# Editing a nanobody against a DUF3168 protein

The target is a DUF3168 domain-containing protein from Bacteroidota, possibly just one domain of it.

Target sequence: MALKTSFDTDALLYGILSRSPLKAALSGGIYVGDDRPDDSAAEDVVINTLALTQEYHPQRGVSNVNVYVSDKAVRVGGAEQFVADRVRLRMLTDMAVEELRAAHVTGLALTIESQTVLKAEGVRQHFTNIRVSWNIQG

Starting nanobody: QVQLVETGGGLVQAGGSLRLSCATSGFTVSTAIMGWYRQAPGKERELVASIYPSGTTFYADSVKGRFTISRDNAKNTISLEMNSLKPDDTAVYYCNILVYTDGFIDNWGQGTQVTVSS

The two are predicted to dock like this:
């Protein structure tokens, strides 16, 4: 069986998430890599495969699934401040995680390794970085 | 082998109710994200309702408050209770699971026809 490429793992993640209720819940879209509009302030999911071995099976790889949510405005001492919308982040992140965990593909294991909430640069958003590992037995 | 069989469709007047059932075999419904889809003539198939392993549900805006998805783990079935039906709900209704690559991408059952008359 032919080795999978990083384009295959991107497409698999896109397919899993785009066929799910997460897609309908987002105010924006699901994108691979740089396909996300540069000026987006919508709730988006961005998929990016970081590495996938190409020598032989089993293939090992890592992808990011980043779930973006706009910050909440709060007032502190008469000044407006922007903080993570943790309720919304949790809701959308839990949907993404459950959808990734429910996916079944013969000969392929998809495992969630970690989650981290990070502030997006240049935009008033935070995102959950969901790190996903691959084991592709071929 | 995975099998999905939809039943419970029929002809009903606007404002009426129907209950659809999805009999499944070859997998455990409680471990899958299950969904009800519908397809009207000349339109693309659309997700109507879904239920996650956790029991959390999701509904399309067009049916929210009127439709209820449920799961019976002992019978390995899912159901769709449809209340306050409108002519726009007329479609063939299908159930399916989220399966990627080696499974169900184009493995739909025959569906069950729901026709809502005015």
């Amino acid at each position: 069986m032919a080795l999978k490429t990083s384009f295959d793992t991107d497409a698999l993640l896109y397919g899993i998430l785009s066929r799910s209720p997460l897609k309908a819940a987002l105010s924006g879209g699901i994108y691979v890599g740089d396909d996300r509009p540069d000026d987006s302030a919508a709730e988006d999911v961005v998929i990016n495969t970081l590495a996938l071995t190409q020598e032989y099976h089993p293939q090992r790889g890592v992808s990011n699934v980043n779930v973006y949510v706009s910050d909440k405005a709060v007032r502190v001492g008469g000044a407006e401040q922007f903080v993570a919308d943790r309720v919304r982040l949790r809701m959308l992140t839990d949907m993404a995680v459950e959808e990734l965990r429910a996916a079944h593909v013969t000969g392929l294991a998809l495992t969630i390794e970690s989650q981290t909430v990070l502030k997006a640069e240049g935009v008033r958003q935070h995102f959950t970085n969901i790190r996903v590992s691959w084991n592709i037995q071929g | 082998q995975v099998q999905l069989v939809e039943t419970g469709g029929g002809l009903v007047q606007a404002g009426g109710s129907l209950r659809l059932s999805c009999a499944t075999s070859g997998f455990t419904v409680s471990t899958a994200i299950m969904g009800w889809y519908r397809q009207a003539p000349g339109k693309e198939r659309e997700l109507v309702a879904s239920i996650y392993p956790s029991g959390t549900t999701f509904y399309a805006d067009s049916v929210k408050g009127r439709f209820t998805i449920s799961r019976d783990n002992a019978k390995n079935t899912i159901s769709l209770e449809m209340n306050s039906l409108k002519p726009d709900d007329t479609a063939v209704y299908y159930c399916n699971i989220l399966v990627y690559t080696d499974g169900f991408i184009d493995n739909w059952g025959q569906g069950t026809q729901v026709t809502v008359s005015s």

The site spans two helical stretches and their adjoining loops, roughly target residues 12–25 and 88–106. Numbering is sequential along each chain, not by an antibody scheme. All structures and outcomes here are computed predictions, not measurements.

Each step edits the current lead, initially the starting nanobody.

## Step 1: F58→A

Problem: Does F58→A push predicted affinity up or down?

Solution: Down, sharply. In CDR2, F58 rests against target P21 and A24, and the variant cannot be placed reliably. Alanine probably leaves this nonpolar patch uncovered.

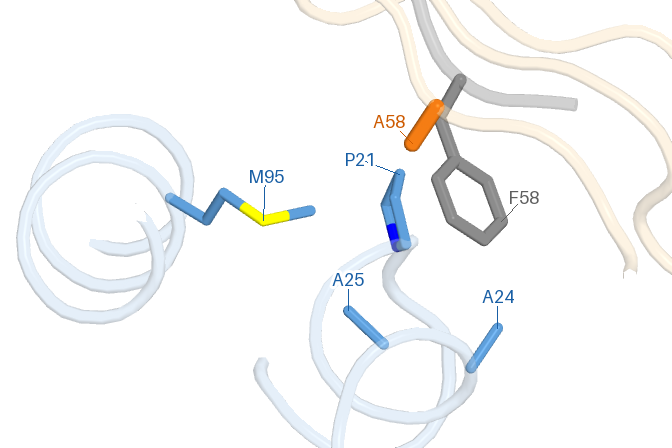
F58→A near target P21, A24, A25 and M95, with the old side chain gray, the new one orange and target residues blue. The close-ups each come from a single predicted structure, whose polar contacts are dashed; some don't hold up in repeat predictions, and the text doesn't count them.

## Step 2: Y52→K, Y100→F

Problem: True or false: Y52→K with Y100→F is predicted to outperform the current lead.

Solution: False, it underperforms, and its pose is uncertain. Y52 in CDR2 contacts target P21, E98 and E99, hydrogen-bonding to E99. Y100 in CDR3 covers target L12, G15, I16 and V105. Losing either the first ring or the second hydroxyl could be responsible.

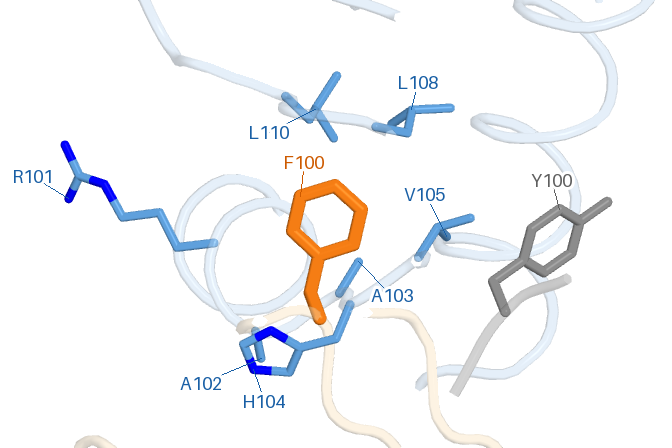
Y100→F overlaid on the earlier pose, near target A102, H104 and V105.

## Step 3: I33→E, Y100→A

Problem: What is the predicted binding outcome of I33→E with Y100→A?

Solution: A large reduction, with no dependable pose. I33 in CDR1 lies against target E99 and A102, where glutamate risks charge repulsion, while alanine removes Y100's broad nonpolar surface. Either could hurt.

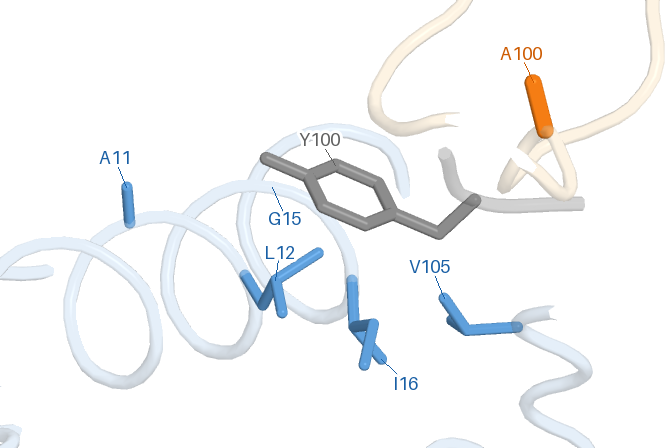
Y100→A near target L12, G15, I16 and V105.

## Step 4: I33→R, F58→Y, Y100→N, T101→L

Problem: Would these four edits be expected to mature affinity?

Solution: No, they erode it, leaving the placement unresolved. Three alter established packing residues, with I33 becoming charged and Y100 smaller and more polar. T101 in CDR3 only grazes target L12 and V105. No single edit can be blamed.

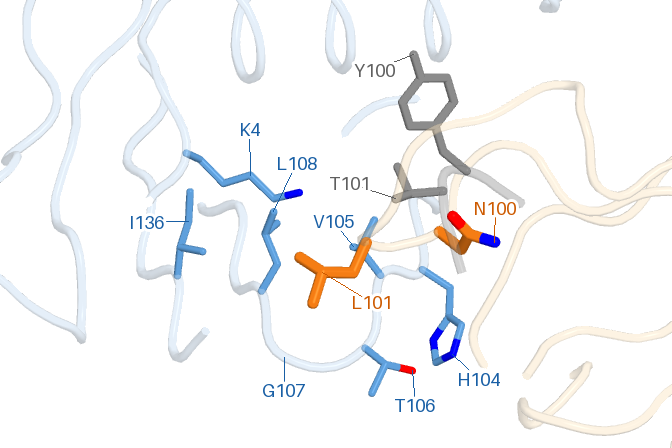
Y100→N and T101→L near target H104, V105 and T106.

## Step 5: P53→S

Problem: Which way does P53→S move predicted affinity?

Solution: Down, and the pose becomes doubtful. P53 in CDR2 hardly reaches target E98, so contacts explain little. Proline's rigidity may position its neighbours, Y52 and S54.

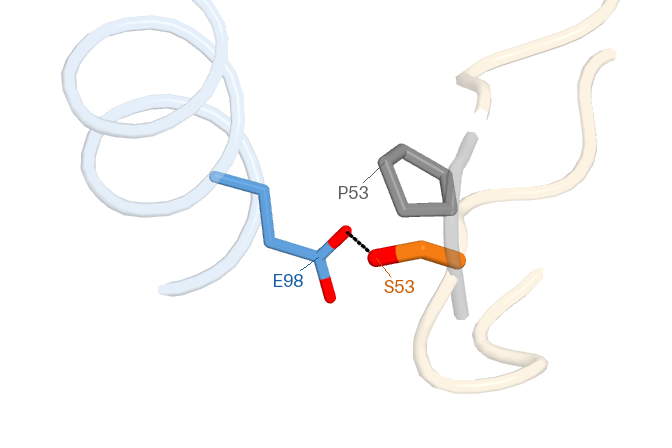
P53→S beside target E98.

## Step 6: I33→L, S54→I

Problem: True or false: I33→L with S54→I is predicted to beat the current lead.

Solution: False, it falls far behind, without a credible pose. Isoleucine cannot make the side-chain hydrogen bond that serine offers target E98, and leucine reshapes the packing surface facing target E99 and A102. Both may matter.

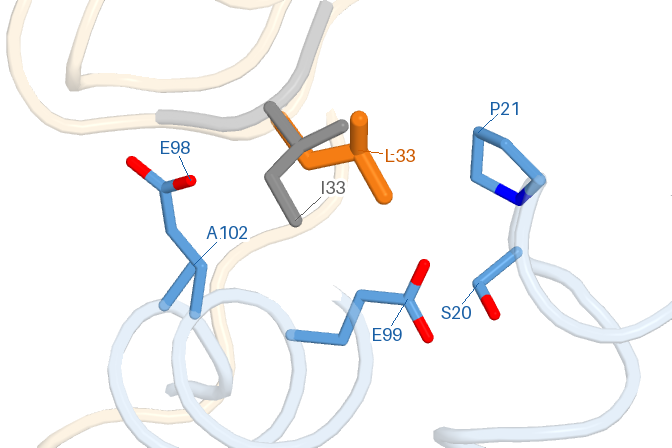
I33→L overlaid on the earlier pose, near target P21, E99 and A102.

## Step 7: V99→T, D102→Y

Problem: What do V99→T and D102→Y, both in CDR3, do to predicted binding?

Solution: They improve it, and the variant becomes the current lead. V99 only brushes target H104, whereas T99 settles against target A102. Y102 gives up aspartate's contacts with target T106, but packs against V105 and pairs backbones with H104. Binder F58, L98 and F104 also gain contacts with target M95, S20 and R19, respectively. This step cannot divide the credit.

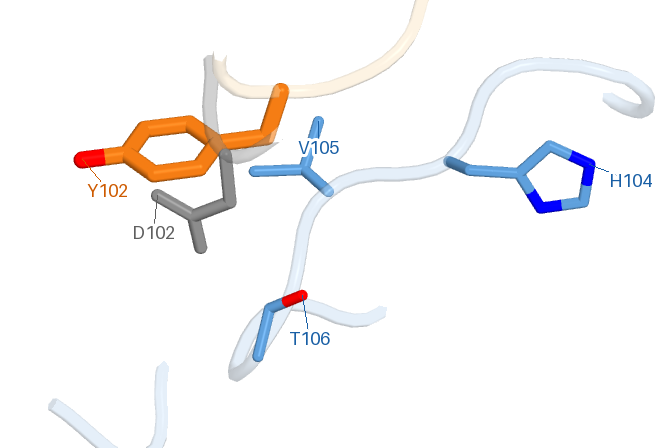
D102→Y beside target H104, V105 and T106.

## Step 8: Y52→R, P53→N, S54→N, F58→W

Problem: Are these CDR2 edits predicted to be affinity-maturing?

Solution: No, affinity drops steeply and no clear pose emerges. Y52 and F58 both touch target P21 and M95, and S54 bonds to target E98. A flexible cation, a looser loop, a longer hydrogen-bond donor or a bulkier ring could each upset that fit.

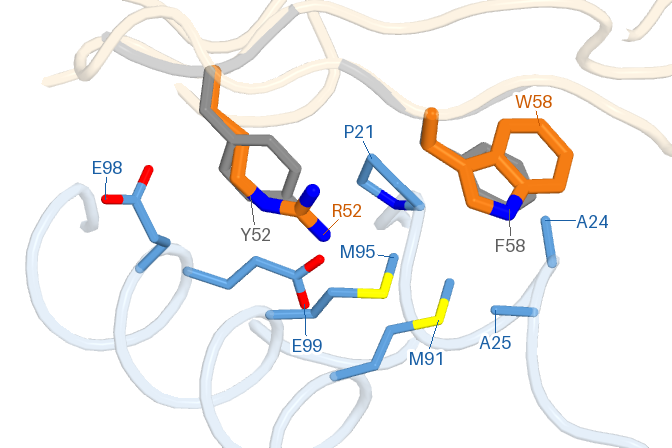
Y52→R and F58→W overlaid on the earlier pose, near target P21, M95, E98 and E99.

## Step 9: Y52→D

Problem: Does Y52→D raise or lower predicted affinity?

Solution: It lowers it greatly, and the placement is unreliable. Aspartate removes the ring lying against target P21 and M95 and probably repels target E98 and E99. Positive residues here have not helped either, though both came with other edits.

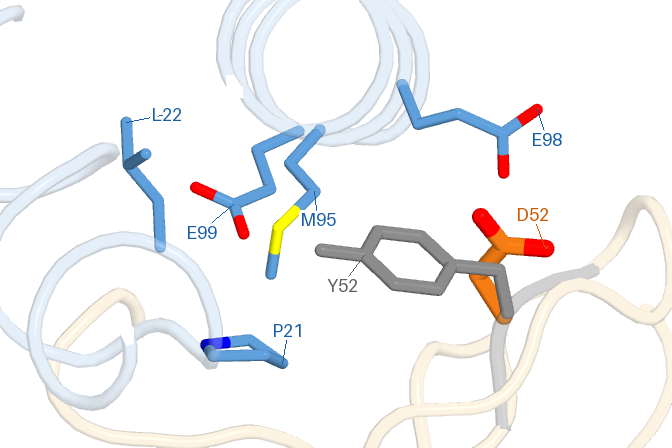
Y52→D overlaid on the earlier pose, near target P21, M95, E98 and E99.

## Step 10: Y102→D

Problem: True or false: Y102→D is predicted to outperform the current lead.

Solution: True, and it is carried forward. Aspartate keeps the contacts with target H104 and V105 and adds hydrogen bonds to T106, including its backbone, which likely explains the gain. Binder F58, Y100 and T101 also reach target M91, A103 and H104, respectively. Only V99→T now separates this design from the start, so that edit is predicted to help in this background.

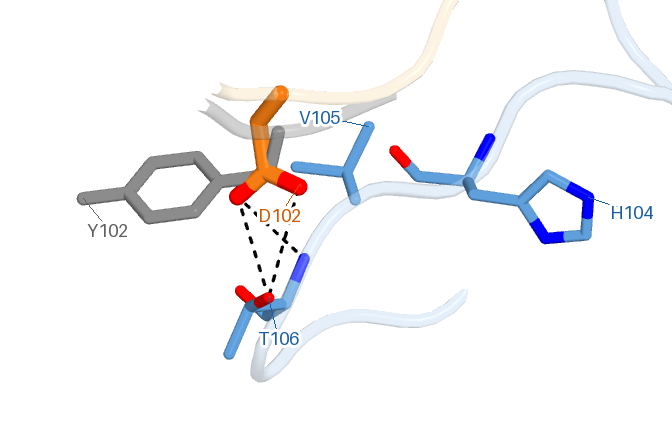
Y102→D beside target H104, V105 and T106.

## Step 11: P53→N

Problem: How does P53→N affect predicted binding?

Solution: It reduces it. Like proline, asparagine only skims target E98. The losses are distant: T101 leaves target H104, and binder D106 loses a salt bridge to target R19. As with serine, a more flexible CDR2 may be the cause.

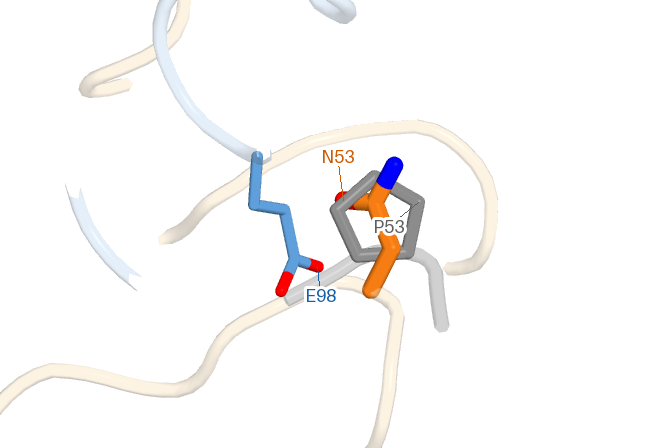
P53→N beside target E98.

## Step 12: T101→D

Problem: Would T101→D count as affinity-maturing in the model?

Solution: Yes, and it joins the current lead. Threonine packs against target H104, while aspartate hydrogen-bonds to it, plausibly a better match for histidine. CDR2 contacts change too: P53 meets target A102 and T56 bonds to target E98, while Y52 loses target P21 and M95, and F58 loses A25.

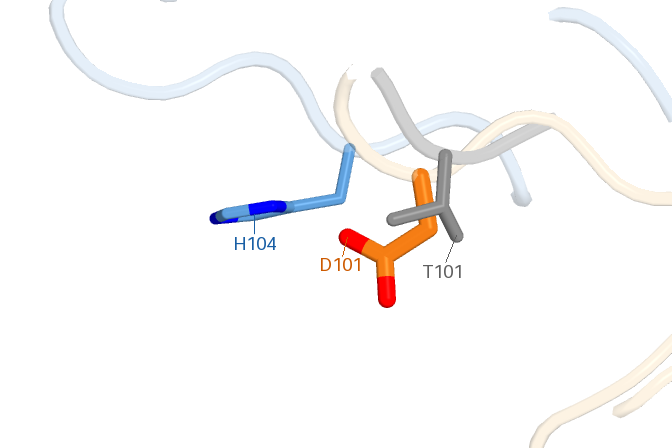
T101→D beside target H104.

## Step 13: T56→F

Problem: Does T56→F in CDR2 shift predicted affinity up or down?

Solution: Neither, it seems, so the current lead stays. Phenylalanine trades the hydrogen bond to target E98 for packing across D94, M95 and E98, while neighbouring F58 loses its contacts with D94 and E98. Gains and losses may cancel.

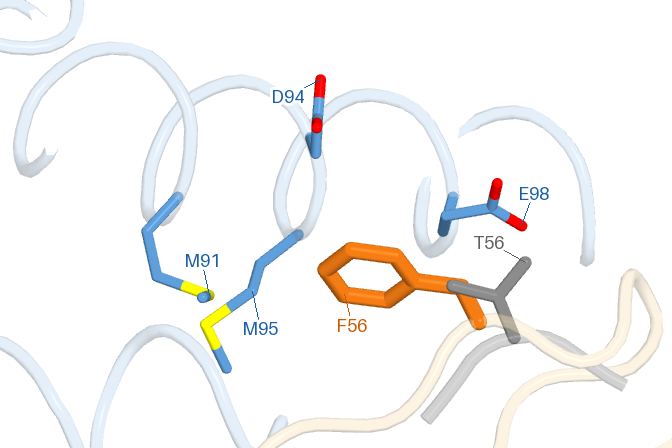
T56→F near target M91, D94, M95 and E98.

## Step 14: T56→F, F58→Y, L98→V, T99→V

Problem: True or false: these four edits are predicted to surpass the current lead.

Solution: True, and all four are kept. F56 again covers target D94, M95 and E98. Y58 retains target M91 and M95, exchanging D94 and E98 for A25, so the rings appear to share out the helical surface. In CDR3, V98 contacts target R19 where leucine met S20 and P21, and residue 99 still barely reaches target A102. Since T56→F alone ties, the gain seems to need at least one other edit.

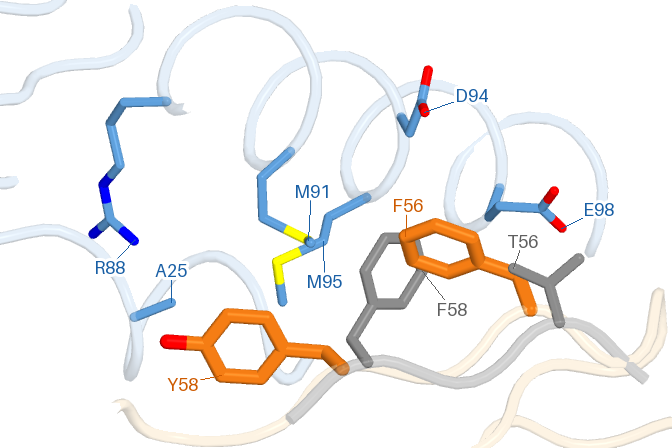
F58→Y and T56→F near target A25, M91, D94, M95 and E98.

## Step 15: Y52→L

Problem: What binding outcome is predicted for Y52→L?

Solution: A severe reduction, with no trustworthy pose. Leucine avoids aspartate's charge, but lacks both the flat ring against target P21, E98 and E99 and the hydroxyl for bonding to E99. Hydrophobicity alone seems insufficient.

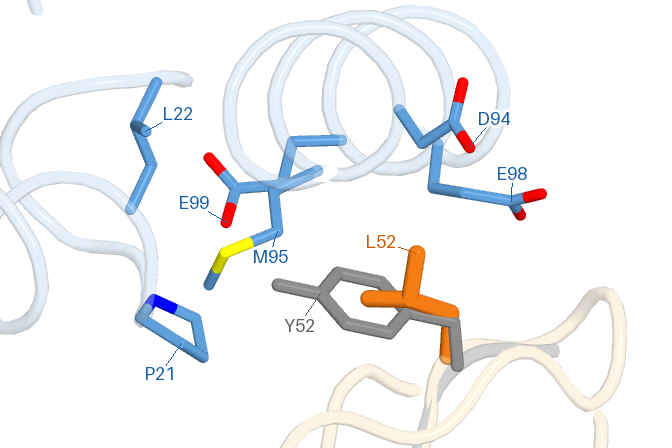
Y52→L overlaid on the earlier pose, near target P21, E98 and E99.

## Step 16: F56→R, V98→L, Y100→F, D102→E

Problem: Should these edits be expected to mature affinity?

Solution: No, they erode it heavily, and the pose is undetermined. Arginine replaces the ring on target M95, leucine enlarges the residue against target R19, and Y100, against target L12, A103 and V105, loses its hydroxyl. Glutamate may overreach the hydrogen bonds to target T106. Their effects cannot be separated.

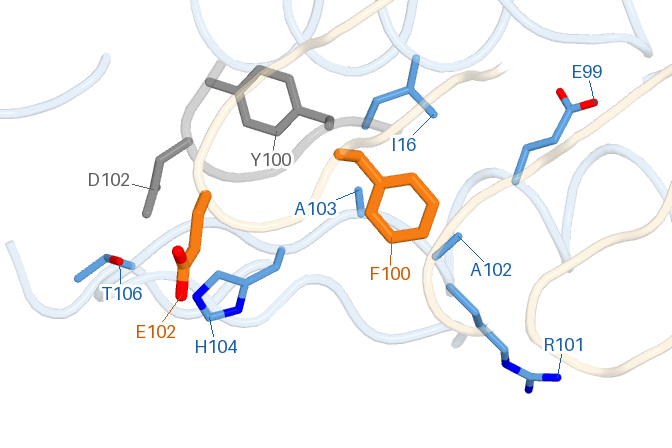
Y100→F and D102→E overlaid on the earlier pose, near target A103, H104 and T106.

## What this target wants

The best design comes from step 14 and carries T56→F, F58→Y, L98→V and T101→D. It is predicted to bind far better than the start, with a confidently modelled interface.

Final nanobody: QVQLVETGGGLVQAGGSLRLSCATSGFTVSTAIMGWYRQAPGKERELVASIYPSGFTYYADSVKGRFTISRDNAKNTISLEMNSLKPDDTAVYYCNIVVYDDGFIDNWGQGTQVTVSS

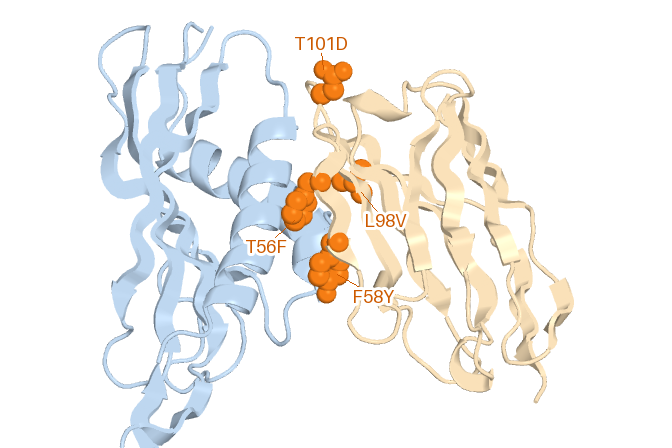
The final complex, with the target pale blue, the binder pale orange and side chains that differ from the start as orange spheres.

On the helices, the predictions favor an aromatic CDR2: tyrosine at 52, bonding to target E99, and a ring at 58, against target M91 and M95. Proline is preferred at 53, while phenylalanine at 56 is neutral on its own. Binder I33 and framework L47 add packing on target P21, and S54 bonds to target E98, though none is tested alone.

Along the target loop, they favor aspartate at binder 102, bonding to T106, and at 101, although that residue's bond to H104 is not evident in the final model. Binder Y100 and D102 pair backbones with target H104, and binder F104 and D106 meet target R19 through packing and a salt bridge.

The predictions argue against replacing Y52 or P53, or shrinking residue 58 to alanine. Variants altering I33, S54 or Y100 also all fare worse, but always alongside other edits, so those warnings are less certain.